User: The target is Phage associated protein, from Neisseria.

Target sequence: MEKPLNFKPISYPQTRESAAGWFKRNGVCKAHWAKYFNLERTTVEHLLRGKLKGNFGKSHEAAVLLGMKEKSDD

Starting binder: SREQRRLIADFGELIELAQVFVSLIEEGDPLEEIEALYRLIMRNSRNVLRQARKNPRNRKIVRRVERIRRIVIRLFRIRKNQ

Here is the predicted structure of the unmutated complex.
Amino acid sequence: MEKPLNFKPISYPQTRESAAGWFKRNGVCKAHWAKYFNLERTTVEHLLRGKLKGNFGKSHEAAVLLGMKEKSDD
Amino acid sequence: SREQRRLIADFGELIELAQVFVSLIEEGDPLEEIEALYRLIMRNSRNVLRQARKNPRNRKIVRRVERIRRIVIRLFRIRKNQ
Repeated sequence: MEKPLNFKPISYPQTRESAAGWFKRNGVCKAHWAKYFNLERTTVEHLLRGKLKGNFGKSHEAAVLLGMKEKSDD
Repeated sequence: SREQRRLIADFGELIELAQVFVSLIEEGDPLEEIEALYRLIMRNSRNVLRQARKNPRNRKIVRRVERIRRIVIRLFRIRKNQ
């Protein structure tokens, strides 16, 4: 049977460490996951490294999708 | 306005990216990683400038983004020569 090609957001809450672990546990390529969500691989990588806080713009969107920040309706 | 809020958010992200860029250089990260972030900063800053220049109320943002771009370009040039 064919396997799903559908990527999912990572459930809130996550630390940067547990979000990084999610990719390993699920065998998900970070670059393909980022591309699926129209995110820069560089942005995802630095969020997971703890270099980027994800407070604004696409970085915030990425942090929400990684489960590192709670989604806001604002 | 929605457009102004988005511009402010994009400017805020640019500042964060620039701070990360400086830290990668200071920590001696591989050139490949520094260059990837450089390209993202240059693209995002160009987009912020394009939007900010549409309204003279954003003159301060324009000047700050132009300064960020000059600093990032200079630092990247220096890093490449090492």

All structures and binding outcomes here are computed predictions, not measurements.

The first round tries K54R in the binder's second helix. What happens?

Expert: Predicted affinity is about the same, so the starting design remains the baseline. Neither lysine nor arginine makes a steady target contact here, and the edit preserves the positive charge.

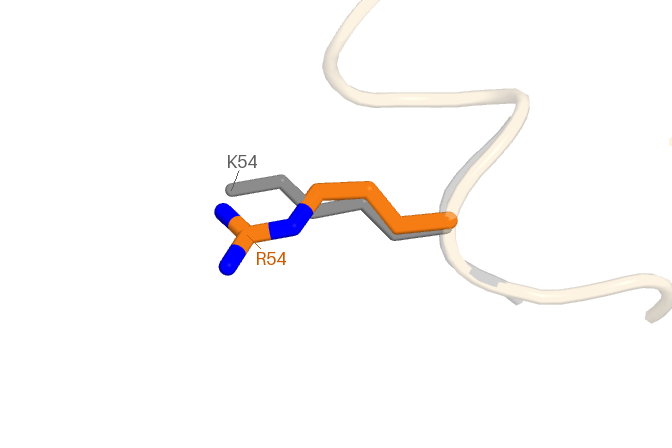
K54R is shown with the old side chain gray and the new one orange; target residues, blue in close-ups, are too distant to appear. In every panel, a dashed line is a polar contact in that particular model; only those that persist from model to model count as bonds in the text.

User: What about E13D in the first helix, together with N47S in the second?

Expert: The pair is predicted to strengthen binding and becomes the baseline. Binder E13 lies against target F56 through S59, hydrogen bonding to S59 and the backbone of K58 and S59. The shorter D13 keeps the F56 contact and a bond to S59. Binder E16 shifts its packing from target N55 and F56 to L52 and K53, adding a bond to the K53 backbone. Position 47 has no steady contact either way, so E13D is the likelier cause, but neither edit is tested alone.

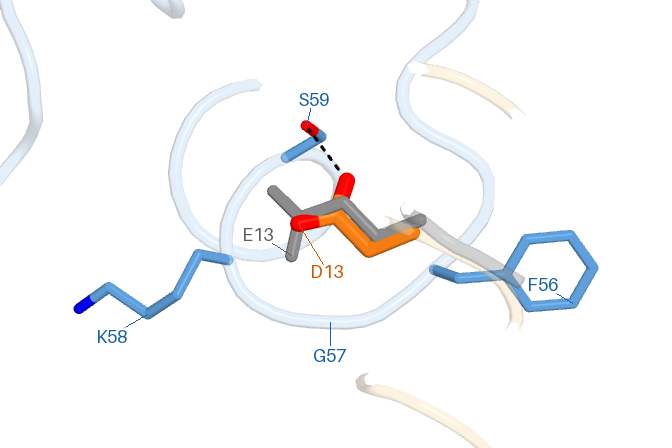
E13D is shown with target F56, G57, K58 and S59.

User: How does L17Y in the first helix fare?

Expert: It ranks about level with the baseline and is not kept. Binder L17 rests against target L52. Tyrosine retains that contact and reaches target T43 with packing and a hydrogen bond, while binder D13 gains bonds to the target backbone. These additions bring no clear predicted benefit.

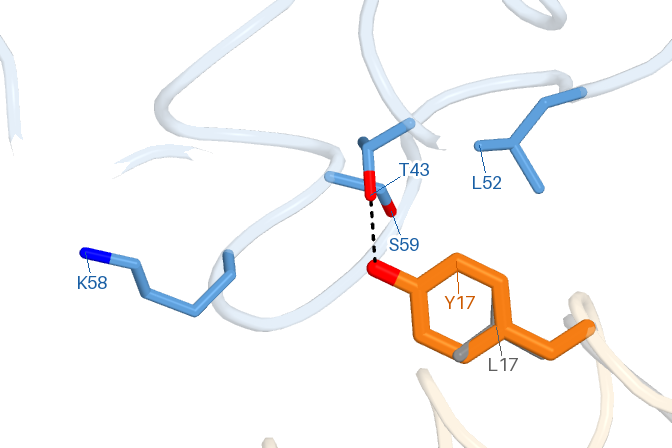
L17Y is shown with target T43, L52, K58 and S59.

User: And E16G with V20S, both in the first helix?

Expert: Predicted affinity is far lower, and the variant has no reliable bound arrangement. In the baseline, binder E16 bonds to the backbone of target K53, G54 and N55, while binder V20 meets target K51 and L52. Glycine removes a side chain and can loosen a helix, and serine offers less nonpolar surface. Either edit could be responsible.

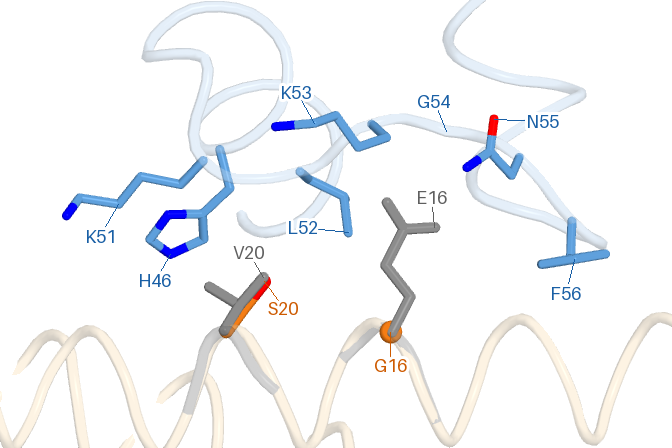
E16G and V20S are laid onto the earlier pose beside target H46 and K51 through F56.

User: What does I41V do in the second helix?

Expert: It gives a better predicted binder and is carried forward. Valine is one carbon smaller, but neither residue steadily touches the target, so the contacts do not explain the gain.

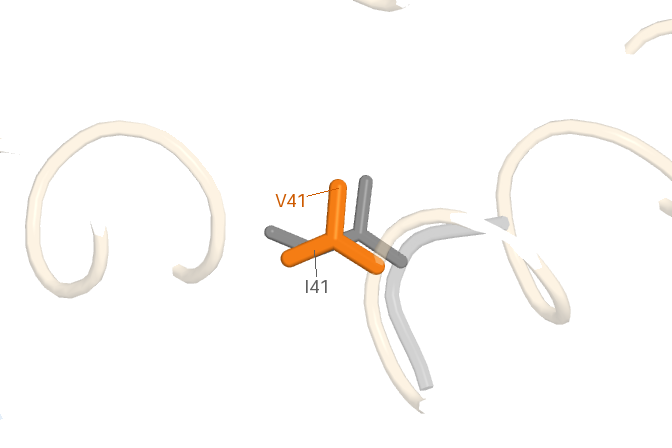
I41V is shown with no target residue near enough to draw.

User: With V41 in place, what comes of L17Y?

Expert: This time it ranks far lower. Tyrosine again keeps leucine's contact with target L52 and bonds to T43, but binder L24 loses target H46 and binder L37 loses target T42. The ring may shift how the helices sit, with a cost that apparently depends on the rest of the binder.

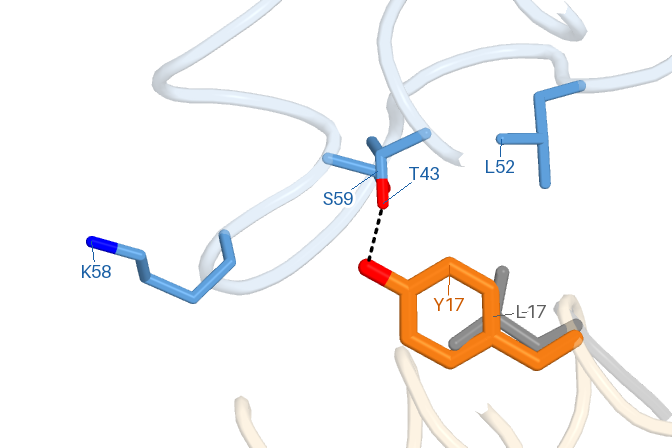
L17Y is shown beside target T43, L52, K58 and S59.

User: What about E16D?

Expert: Predicted binding is essentially unchanged, and E16 stays. In this baseline it touches target L52, N55 and F56 and hydrogen bonds to N55. Aspartate retains only the F56 contact, suggesting that an acidic group here may matter more than those particular bonds.

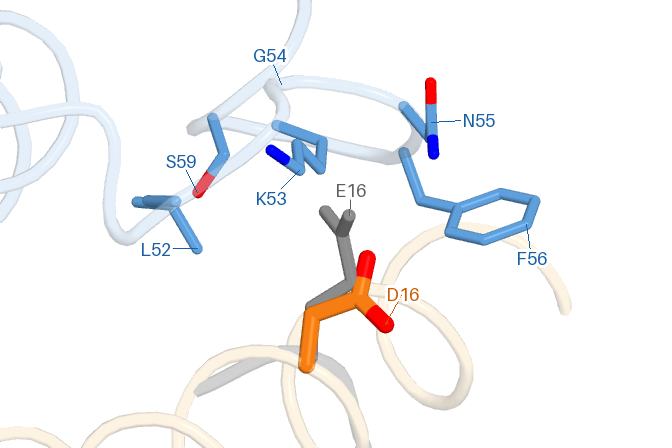
E16D is shown with target L52 through F56, and S59.

User: How do D13W and L24D fare together in the first helix?

Expert: They are predicted to destabilize the complex greatly, leaving the binder's placement uncertain. Tryptophan puts a bulky ring where binder D13 bonds to target S59, and aspartate puts a charge where binder L24 lies against target H46 and K51. Both are plausible problems, and this round cannot separate them.

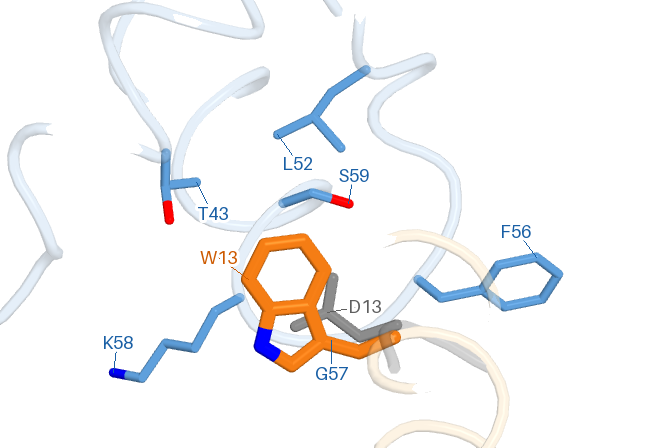
D13W is shown with target T43, L52 and F56 through S59.

User: And L24Y by itself?

Expert: It makes a far poorer predicted binder, with no dependable pose. Leucine's fit against target H46 and K51 may not accommodate a larger, rigid ring.

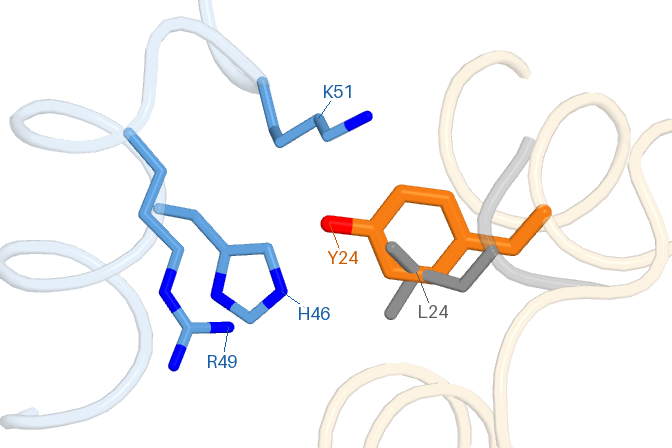
L24Y is shown with target H46, R49 and K51.

User: What happens with D13I plus L17K?

Expert: Predicted affinity is much lower, and no convincing complex emerges. Isoleucine's side chain cannot replace aspartate's hydrogen bond to target S59, while lysine brings a charge to leucine's nonpolar contact with target L52. The loss could come from either or both.

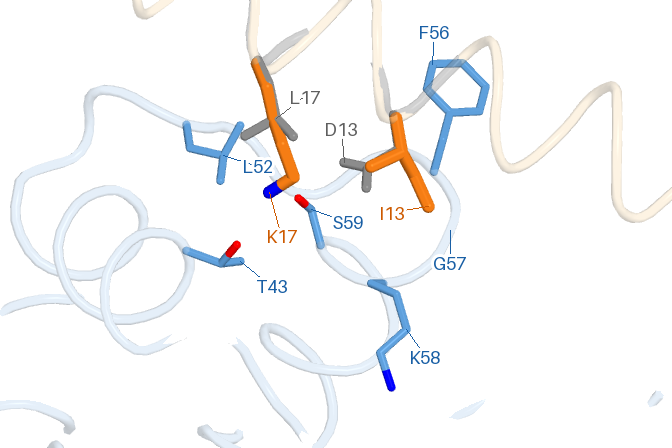
D13I and L17K are laid onto the earlier pose beside target T43, L52 and F56 through S59.

User: What is the effect of G12Y in the first helix?

Expert: The design ranks about the same, so the edit is not kept. Glycine only grazes target F56, whereas tyrosine packs against it, and binder R6 gains a salt bridge to target E61. A broader interface does not necessarily raise predicted affinity.

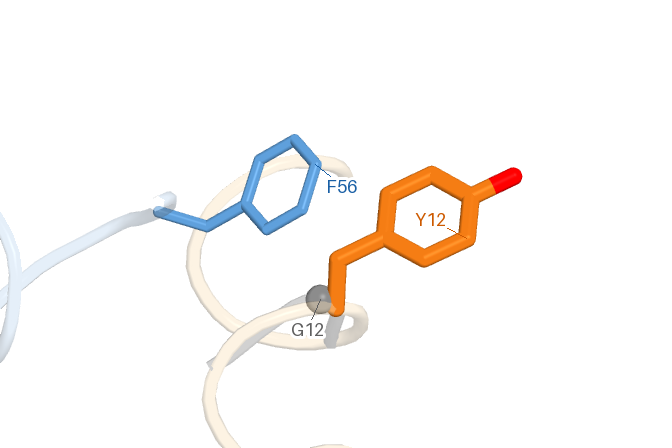
G12Y is shown with target F56.

User: How about L37Q in the second helix?

Expert: It is predicted to weaken binding. Leucine's packing against target T42 gives way to a glutamine hydrogen bond with target H46. Binder V20 trades target K51 for H46, and binder L40 loses target T42. The new bond may not repay the disturbed packing.

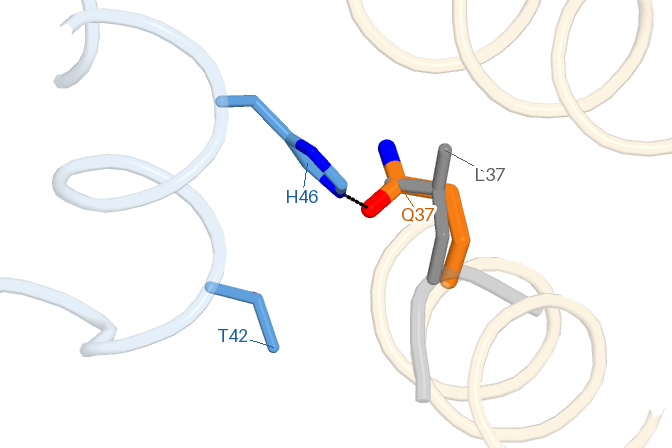
L37Q is shown with target T42 and H46.

User: What does V20N do?

Expert: It ranks far below the baseline. Asparagine keeps valine's contacts with target K51 and L52 and bonds to H46, but binder L24 loses that histidine and binder L37 moves to it from target T42. A likely cost is partly burying a polar amide where valine provides nonpolar surface.

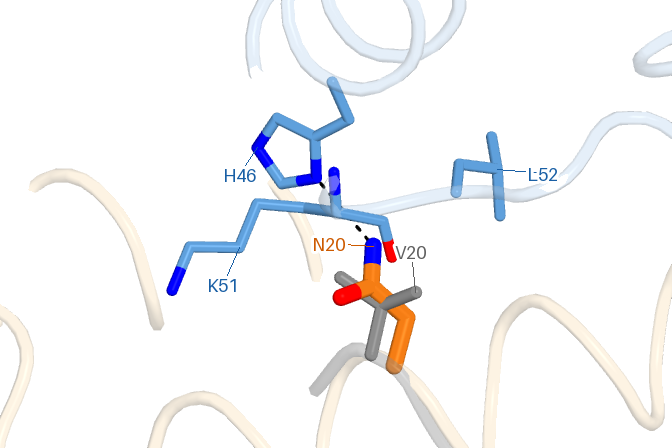
V20N is shown with target H46, K51 and L52.

User: And L17F?

Expert: Predicted affinity is far lower. Phenylalanine still meets target L52, but binder E16 loses its bond to the target N55 backbone, and binder L24 and L37 lose target H46 and T42, respectively. The resemblance to tyrosine in this baseline points to ring bulk, rather than the hydroxyl, as the difficulty once V41 is present.

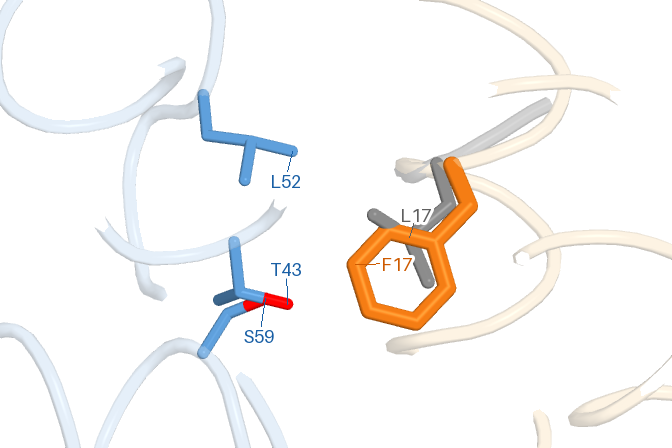
L17F is shown with target T43, L52 and S59.

User: What comes of E16V?

Expert: It is predicted to destabilize the complex severely, with no trustworthy placement of the binder. Valine lacks the carboxylate that bonds to target N55 and is less suited to a helix. Since aspartate is tolerated, losing the acidic, polar group seems a better explanation than losing length.

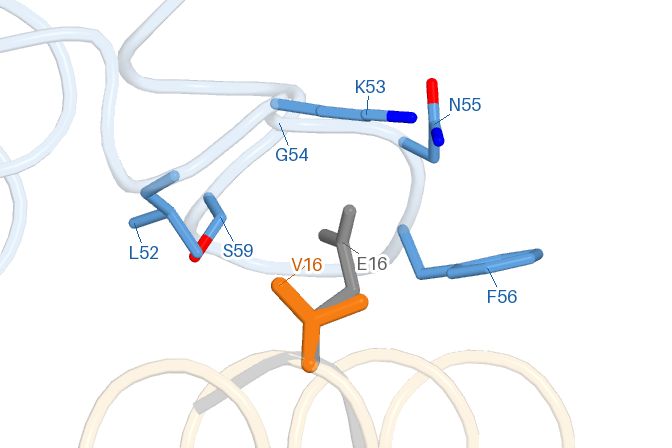
E16V is laid onto the earlier pose beside target L52 through F56, and S59.

User: How does S23W in the first helix fare?

Expert: It gives a poorer predicted binder. Serine only brushes target K51, while tryptophan rests against it, but binder E16 loses its contact with target L52. Accommodating the large ring may compromise the fit elsewhere.

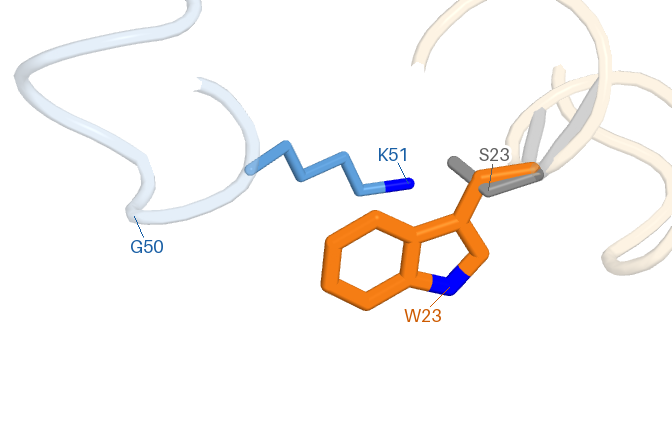
S23W is shown with target G50 and K51.

User: What about L37S?

Expert: Predicted affinity is higher, and this becomes the baseline. Where leucine packs against target T42, serine only skims T42 and H46. Binder D13 gains a bond to the target K58 backbone, binder V20 reaches target H46 as binder L24 leaves it, and binder D29 adds a salt bridge to target K51. A small residue may let the binder settle in a way that leucine and glutamine do not.

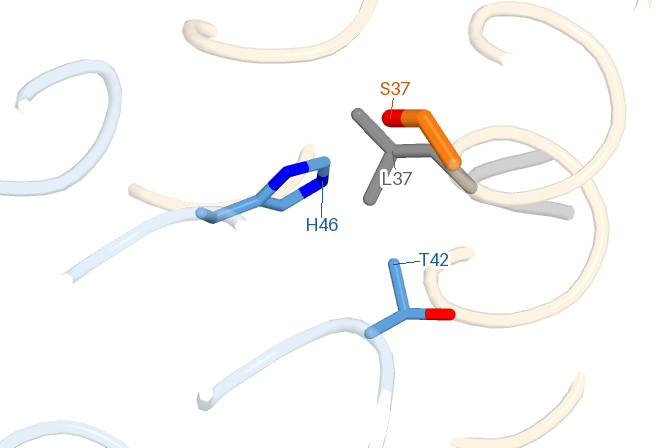
L37S is shown with target T42 and H46.

User: Which design is best overall?

Expert: The one carrying E13D, L37S, I41V and N47S. It ranks far higher than the start, and its interface is predicted with confidence.

Final binder: SREQRRLIADFGDLIELAQVFVSLIEEGDPLEEIEASYRLVMRNSRSVLRQARKNPRNRKIVRRVERIRRIVIRLFRIRKNQ

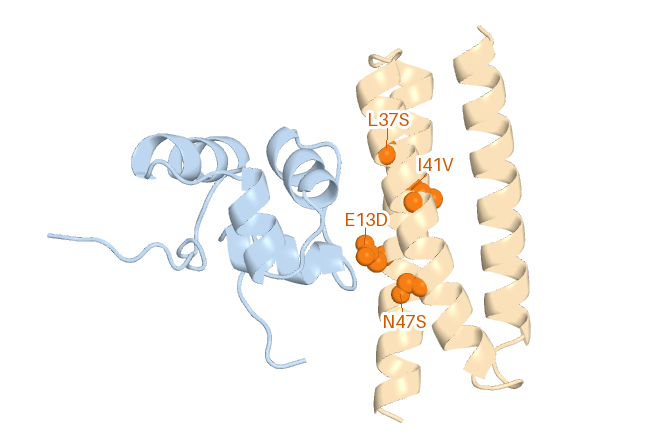
The final complex is shown with the target pale blue, the binder pale orange and side chains that differ from the start as orange spheres.

User: What does this target want from a binder?

Expert: The predictions favor acidic side chains at binder positions 13 and 16, where they can accept hydrogen bonds along the target stretch from K53 to S59. Beside them, they favor the moderately sized nonpolar binder residues L17, V20 and L24, which together cover target H46, K51 and L52.

Complementary charges surround that patch in the final model. Binder E27, D29 and E33 form salt bridges with target K51 or R49, and binder R43 pairs with target E40, while binder L40 lies against target E40 and T42. No round tests those positions. Small serine is preferred at binder position 37, and valine at 41 helps without a steady target contact.

The predictions argue against aromatic rings at binder positions 23 and 24, and at 17 once V41 is present. They also disfavor valine at 16, asparagine at 20 and glutamine at 37. An added hydrogen bond or a larger side chain is not enough to raise predicted affinity, so judge each edit by the fit of the whole interface.